The target is an HTH cro/C1-type domain-containing protein from Vibrionales.

Target sequence: MLMSQEPIVIALIERRKLGNWSQEKLAASAGMSLKTYQRIERGEADIKMSQYRSITRTLKVTDLDVVLDVVGASEAAAEDVAAASRLLTSEERMLLIKLILSVKKQK

Starting minibinder sequence: SPEKERAKEAARSVLRFIERFKDPPQEYLAEMFIVAADFAAKADDEEAFEEVIESVRKYLGDKKAVEKLKKYLREKAKKNPAFKKILELLEKN

Predicted starting complex, target first:
């Protein structure tokens, strides 16, 4: 059976590709095995917060970058945005609401 | 300060996000730049101010949209000098 990918993981995959990172190089730099990383990307393993932090640190992306990627995804649900927003400060969440309204109007 | 550095990074994140849209309506683009300005003001960082305004000049061309941004900056500048600096940069050229 195909497993669906979490919106946060989809964002990380796109950031990896944008930065021209192979799965092997990213896994090594983030301190995990290639097999472990590939299972995360395929939706076969849940991503742990420690793994998320290692990946975002390696990619040099912020929590807000990841949340904005989720917001900008065409299939994003409000529940997915709300879950991802837990990564943010209260001020970041307030300003994200303003952005969400702008993005939704545009779509 | 870690708080200010996070705010500077957030402003940059918003500016990168803006670049992902192909020809967004100018009114909505102004709203996105308002958010970038809010983060830059929290950072209270001249480089962040300049980065926001450089992006505004590059992408925000409609006179009404620019005025929407200016109105917001004027209101915020009444109580926050960081917004006054951002407004001054916008109004220079």
């Amino acid at each position: 059976m195909l497993m669906s990918q979490e919106p946060i993981v989809i964002a990380l995959i796109e950031r990896r590709k944008l930065g021209n990172w192979s799965q092997e190089k990213l896994a090594a730099s983030a301190g995990m095995s290639l097999k472990t990383y590939q299972r995360i990307e395929r939706g076969e393993a849940d991503i742990k917060m420690s793994q998320y932090r290692s990946i975002t640190r390696t990619l040099k992306v912020t929590d807000l970058d990841v949340v904005l990627d989720v917001v900008g995804a065409s299939e994003a649900a409000a529940e997915d945005v709300a879950a991802a927003s837990r990564l943010l400060t209260s001020e970041e969440r307030m300003l994200l609401i303003k952005l969400i309204l702008s993005v939704k109007k545009q779509k | 300060s870690p708080e200010k550095e996070r705010a500077k990074e957030a402003a940059r994140s918003v500016l990168r996000f803006i670049e992902r849209f192909k020809d967004p309506p100018q009114e909505y683009l102004a709203e996105m730049f308002i958010v970038a300005a809010d983060f830059a003001a929290k950072a209270d960082d001249e480089e962040a101010f300049e980065e926001v305004i450089e992006s505004v000049r590059k992408y925000l061309g409609d006179k009404k949209a620019v005025e929407k941004l200016k109105k917001y900056l004027r209101e915020k500048a009444k109580k926050n000098p960081a917004f006054k600096k951002i407004l001054e940069l916008l109004e220079k050229n």

Every structure and binding effect described here is predicted by computation, not measured.

## Variant 1

Problem: How does the starting binder respond to P24S, in a loop, together with I34E, in helix 2?

Solution: The pair is predicted to strengthen binding and is carried forward. P24 only grazes target Q106, whereas S24 hydrogen-bonds to it. I34 hardly meets target K98, whereas the negatively charged E34 lies against it and forms a salt bridge. Binder R20 and F21 also gain contact with target G72, though F21 leaves Q106. Either new polar pairing could explain the gain.

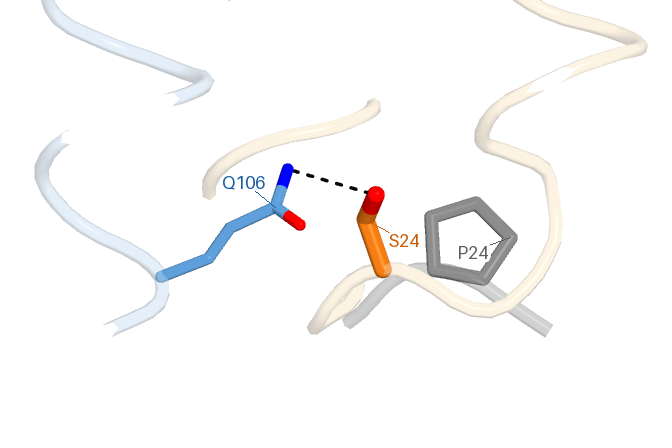
P24S beside target Q106, with the old side chain in gray, the new one in orange and the target in blue. Here and below, any dashes link polar atoms that lie close in one sampled model; some don't hold up in repeat predictions, and the text doesn't count them.

## Variant 2

Problem: What happens when helix 1 of the best design so far takes E9R, F17R and F21Q?

Solution: The calculation disfavors this variant, so it is dropped. Position 9 touches target T62 either way. F17 rests on target L68 and V103; R17 keeps L68 and gains a salt bridge to target D69, but loses V103 and sits near the positive target R15. Q21 gives up the contact with target G72. Lost nonpolar packing and charge repulsion may outweigh the new bridge.

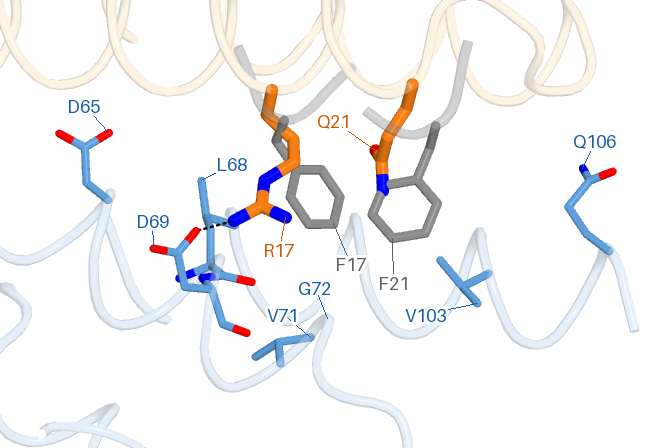
F17R and F21Q with target residues including L68, D69, G72 and V103.

## Variant 3

Problem: How does the binder fare with V14W in helix 1 and S24Y in the loop?

Solution: It is far inferior by the score, and neither substitution is kept. In the best design so far, V14 touches target L99 and S24 hydrogen-bonds to target Q106. The variant cannot be placed reliably on the target, so its contacts are unknown. Large aromatic rings may crowd sites that suit small side chains.

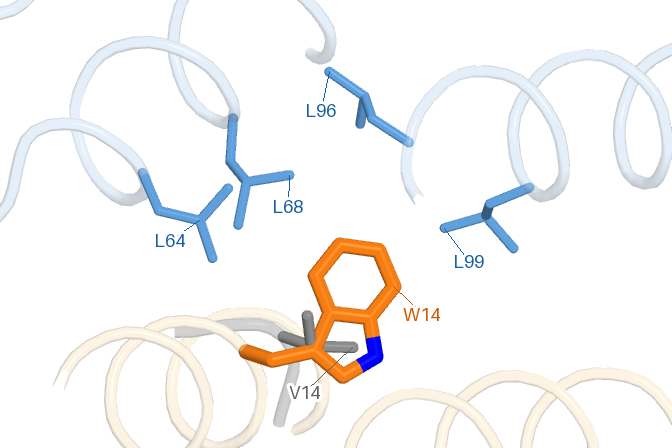
V14W among target L64, L68, L96 and L99.

## Variant 4

Problem: What is the effect of Y28V alone, in helix 2?

Solution: Y28V is predicted to weaken binding, so Y28 stays. The tyrosine lies against target K105 and Q106, while the shorter valine contacts only target S102. Elsewhere, binder R20 loses target G72, and F17 replaces V14 against target L99. Position 28 appears to benefit from the reach and broad surface of a ring.

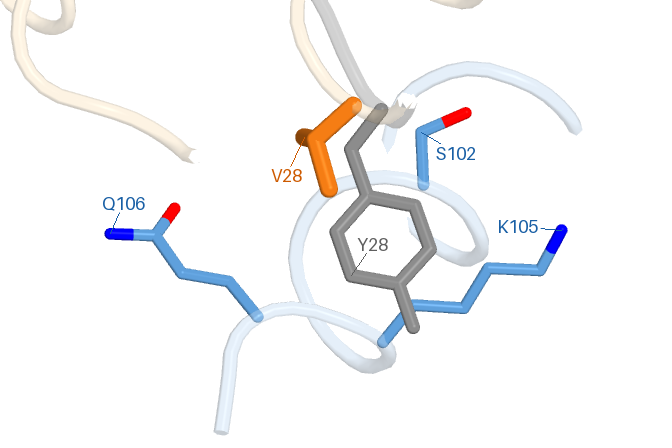
Y28V beside target S102, K105 and Q106.

## Variant 5

Problem: How do S13H in helix 1 and E34K and V35T in helix 2 affect the design?

Solution: They are strongly disfavored by the calculation and are set aside. No dependable complex emerges, leaving only the old contacts as clues. S13 hydrogen-bonds to target T62 and D65, where histidine may not fit. E34K puts a positive charge where an acid pairs with target K98, and V35T brings a hydroxyl to a site against target L95, K98 and L99. Any of these could contribute.

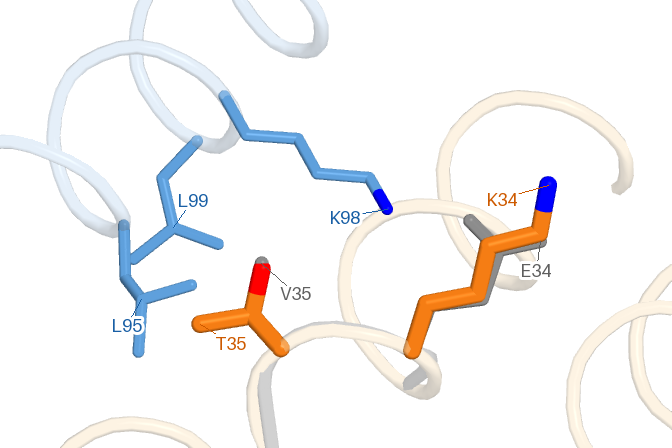
V35T and E34K, overlaid on the earlier design's pose, near target L95, K98 and L99.

## Variant 6

Problem: What follows from combining R6V in helix 1 with D38W in helix 2?

Solution: Binding is predicted to weaken greatly, and the best design so far stands. R6 forms salt bridges with target D63 and E92, which valine cannot make. D38 sits against target L95, where tryptophan may be too bulky. Both explanations are inferences, since the variant's position on the target is uncertain.

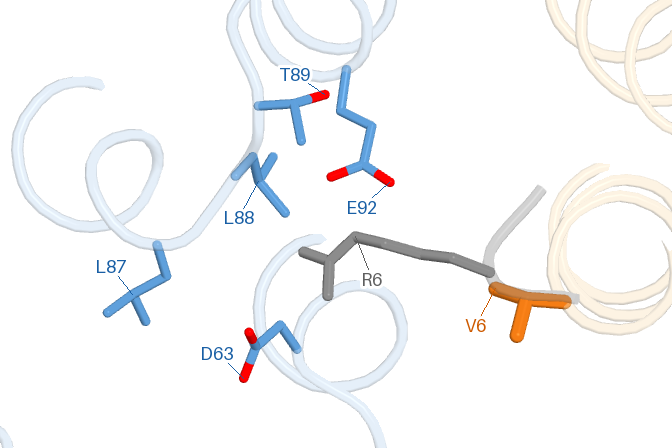
R6V with target residues including D63, T89 and E92.

## Variant 7

Problem: How does the single helix 1 substitution S13Y compare with the best design so far?

Solution: It is much inferior by the score, so serine stays. S13 nestles against target L64 while hydrogen-bonding to target T62 and D65; with tyrosine, no trustworthy arrangement is found. Tyrosine also has a hydroxyl, but holds it at the far end of a ring, which suggests that small size matters here.

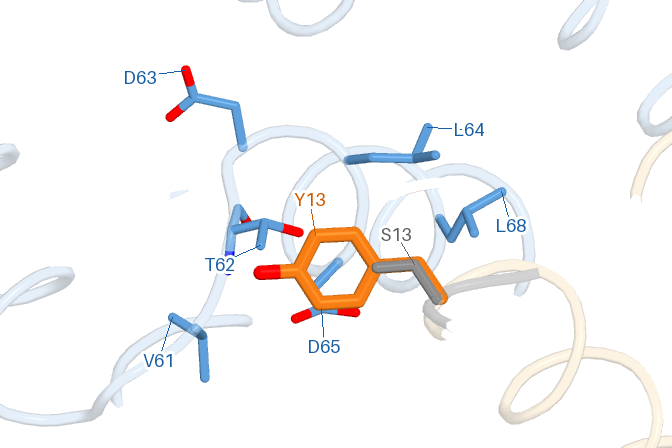
S13Y, overlaid on the earlier design's pose, near target residues including T62, L64 and D65.

## Variant 8

Problem: What do the neighboring helix 1 substitutions R20Q and F21T do?

Solution: The calculation heavily disfavors the pair, which is discarded. R20 and F21 both lie against target G72, and R20 hydrogen-bonds to its backbone. Glycine has no side chain to offer, so shorter binder residues may fail to reach it. The modelled complex is too uncertain to confirm this.

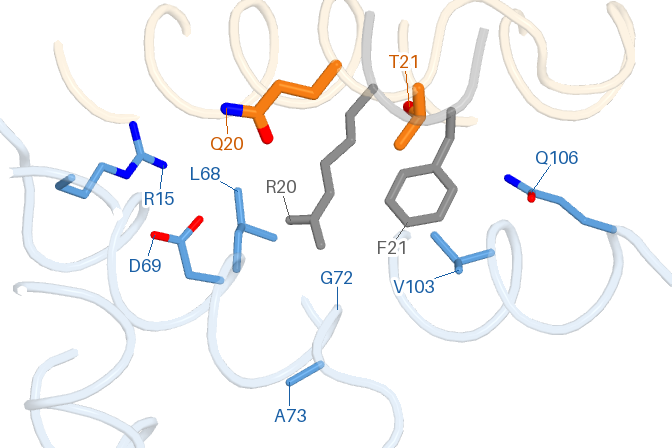
R20Q and F21T with target residues including D69, G72 and Q106.

## Variant 9

Problem: Helix 1 takes R6S, E9D and S13T. What is the result?

Solution: The set is predicted to weaken binding sharply and is not kept. Its contacts cannot be assigned with confidence. Serine cannot replace the salt bridges from R6 to target D63 and E92, aspartate shortens the side chain touching target T62, and threonine adds a methyl group beside target L64. The lost charge is a plausible cause, but the effects are not separated.

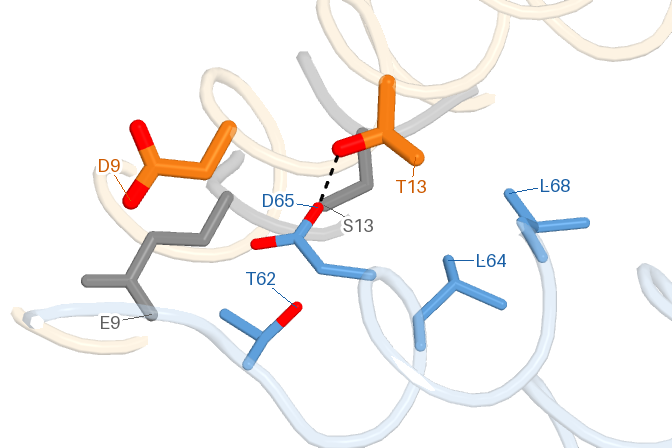
S13T and E9D near target T62, L64, D65 and L68.

## Variant 10

Problem: How does S13R in helix 1 perform alongside V35I in helix 2?

Solution: By the score, the variant is far inferior, and it is dropped. It has no reliable bound structure. Arginine might seem a match for target D65, but is probably too long for the site S13 occupies, as with the other enlargements there. Isoleucine also adds bulk near target L95 and L99, with an unknown share in the loss.

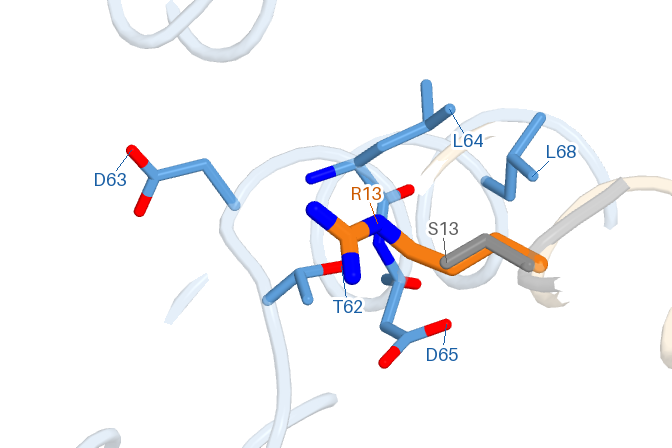
S13R, overlaid on the earlier design's pose, near target residues including T62, D63, L64 and D65.

## Variant 11

Problem: What happens when V35I is paired with R6F in helix 1?

Solution: This pair is strongly disfavored by the calculation, so R6 and V35 remain. The new contacts are unresolved, but phenylalanine has no charge to offer target D63 and E92. Every variant lacking R6 fares poorly, consistent with a need for its salt bridges. Each carries other substitutions, however, and V35I may have its own cost.

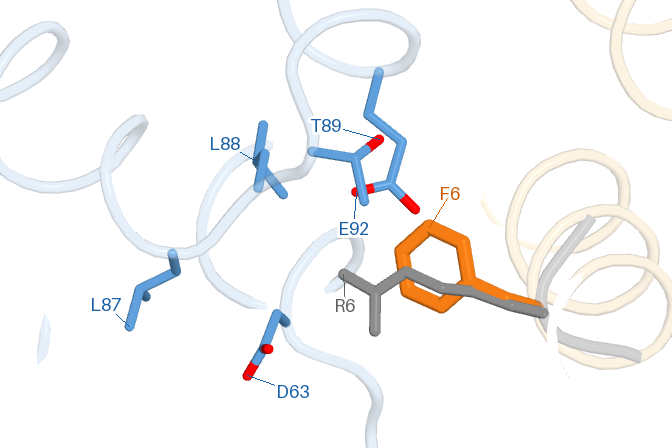
R6F, overlaid on the earlier design's pose, near target residues including D63, T89 and E92.

## Variant 12

Problem: What is the outcome of R16D in helix 1 with D38P and F39D in helix 2?

Solution: Predicted binding weakens greatly, and all three are set aside. With no dependable structure, the reasons must come from chemistry. R16D reverses the charge that pairs with target D65. Proline may distort the helix where D38 meets target L95. F39D replaces a ring lying against target L64, E92 and L95 with an acid, a poor partner for leucine or glutamate.

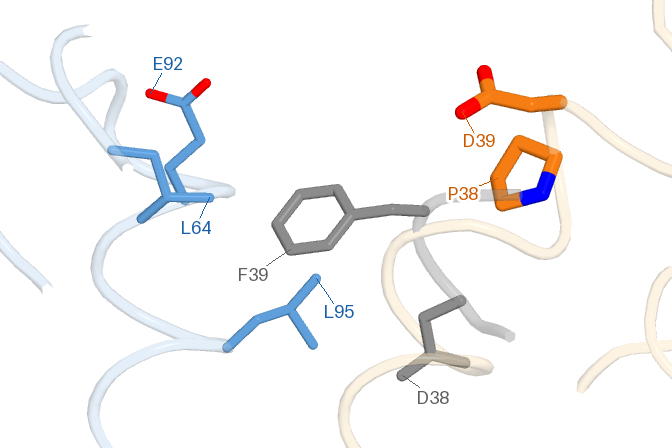
F39D and D38P, overlaid on the earlier design's pose, near target L64, E92 and L95.

## Variant 13

Problem: Helix 2 takes E31Q, M32Y and K42M. How does the design fare?

Solution: It is far superior by the score and becomes the best design so far. Y32 keeps methionine's contacts with target L99 and S102, extends to V103 and hydrogen-bonds to Q106. Q31 retains the hydrogen bond to target S102 but loses a salt bridge to K105. M42 still touches target E91, without lysine's salt bridge. Binder D38 also gains a bridge to target K98. Tyrosine's combination of nonpolar ring and polar tip may drive the gain, though it is not tested alone.

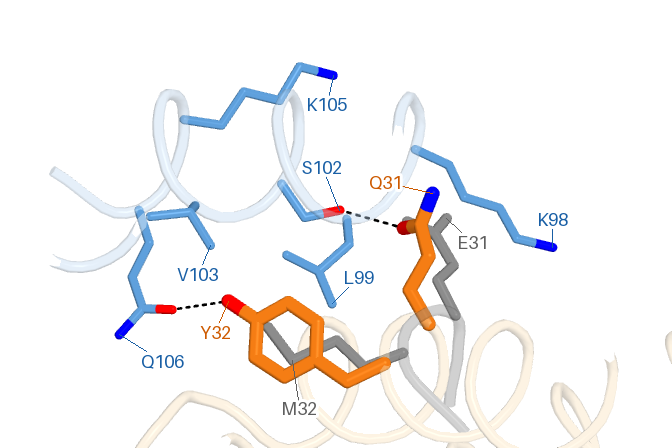
M32Y and E31Q with target residues including L99, S102, V103 and Q106.

## Variant 14

Problem: What do Y28T, Q31E and Y32M, all in helix 2, do to this design?

Solution: Together they are predicted to weaken binding greatly, and the variant is discarded. T28 keeps target S102 but loses K105 and Q106. M32 holds only target L99, giving up S102, V103 and the hydrogen bond to Q106. E31 regains its salt bridge to target K105. Removing both tyrosines probably costs too much contact along this target helix.

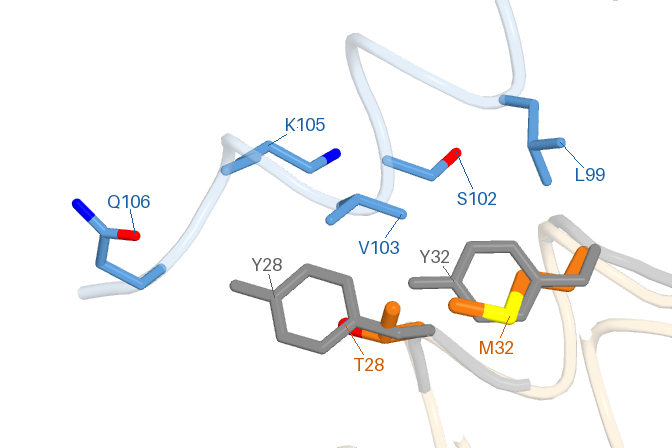
Y32M and Y28T beside target L99, S102, V103, K105 and Q106.

## Variant 15

Problem: How does the binder respond to Q31G and E34D in helix 2?

Solution: The calculation strongly disfavors them, so neither is kept. G31 loses the hydrogen bond to target S102 and scarcely reaches it, while D34 preserves the salt bridge to target K98. Binder S24 and Y32 both lose their hydrogen bonds to target Q106, and binder F17 leaves target V103. Flexible glycine may loosen the helix, or the shorter acid may shift its seating.

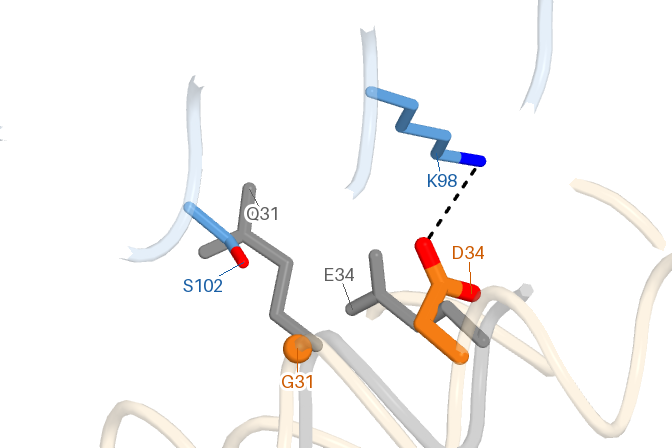
Q31G and E34D beside target K98 and S102.

## Variant 16

Problem: What is the effect of Q31E alone, in helix 2?

Solution: Q31E is favored by the calculation and is kept. Glutamate preserves the hydrogen bond to target S102 and now packs against that residue too. Its charge may suit the nearby target K98 and K105, but it bridges to neither, so the contacts explain the gain only partly. The result suggests that variant 14 suffers from its other substitutions, and that variant 13 owes its gain to M32Y, K42M or both.

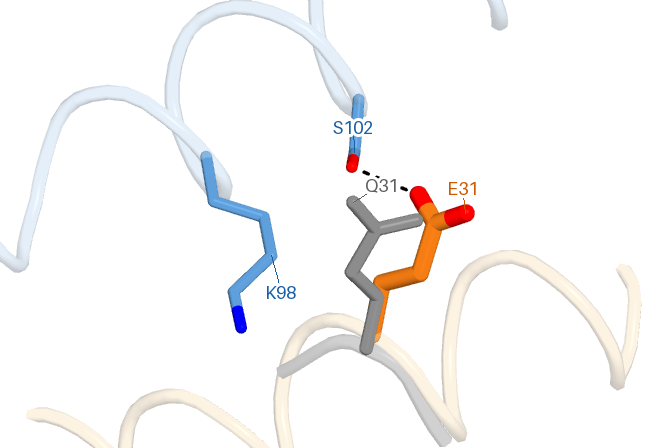
Q31E beside target K98 and S102.

## What the target wants

The best design overall is variant 16, which carries P24S, M32Y, I34E and K42M. It is far superior to the start by the score, and its interface is predicted with confidence.

Final sequence: SPEKERAKEAARSVLRFIERFKDSPQEYLAEYFEVAADFAAMADDEEAFEEVIESVRKYLGDKKAVEKLKKYLREKAKKNPAFKKILELLEKN

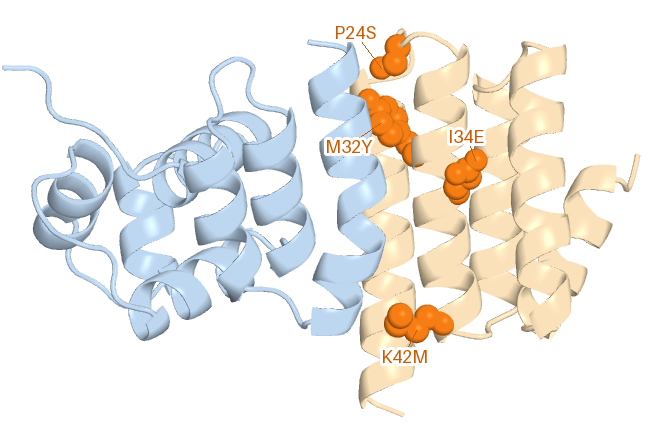
The whole final complex, with the target in pale blue, the binder in pale orange and side chains that differ from the start as orange spheres.

On binder helix 1, the predictions favor positive charges facing the target's acids: R6 with D63 and E92, R16 with D65, and R20 with D69. They favor a small serine at position 13 for hydrogen bonds to target T62 and D65. Nonpolar binder residues F17, V35 and F39 cover target L64, L68, L95, L99 and V103, while binder F21 rests on target G72.

In the loop and helix 2, the predictions favor tyrosines at 28 and 32 along the target helix from L99 to Q106, serine at 24 for target Q106, glutamate at 31 for target S102, and acids at 34 and 38 for target K98.

The predictions argue against enlarging binder S13, removing the charge of R6, trading interface rings for smaller or charged side chains, and putting glycine or proline into helix 2. Only positions 13, 28 and 31 are tested singly; the other preferences are inferred from grouped substitutions and modelled contacts.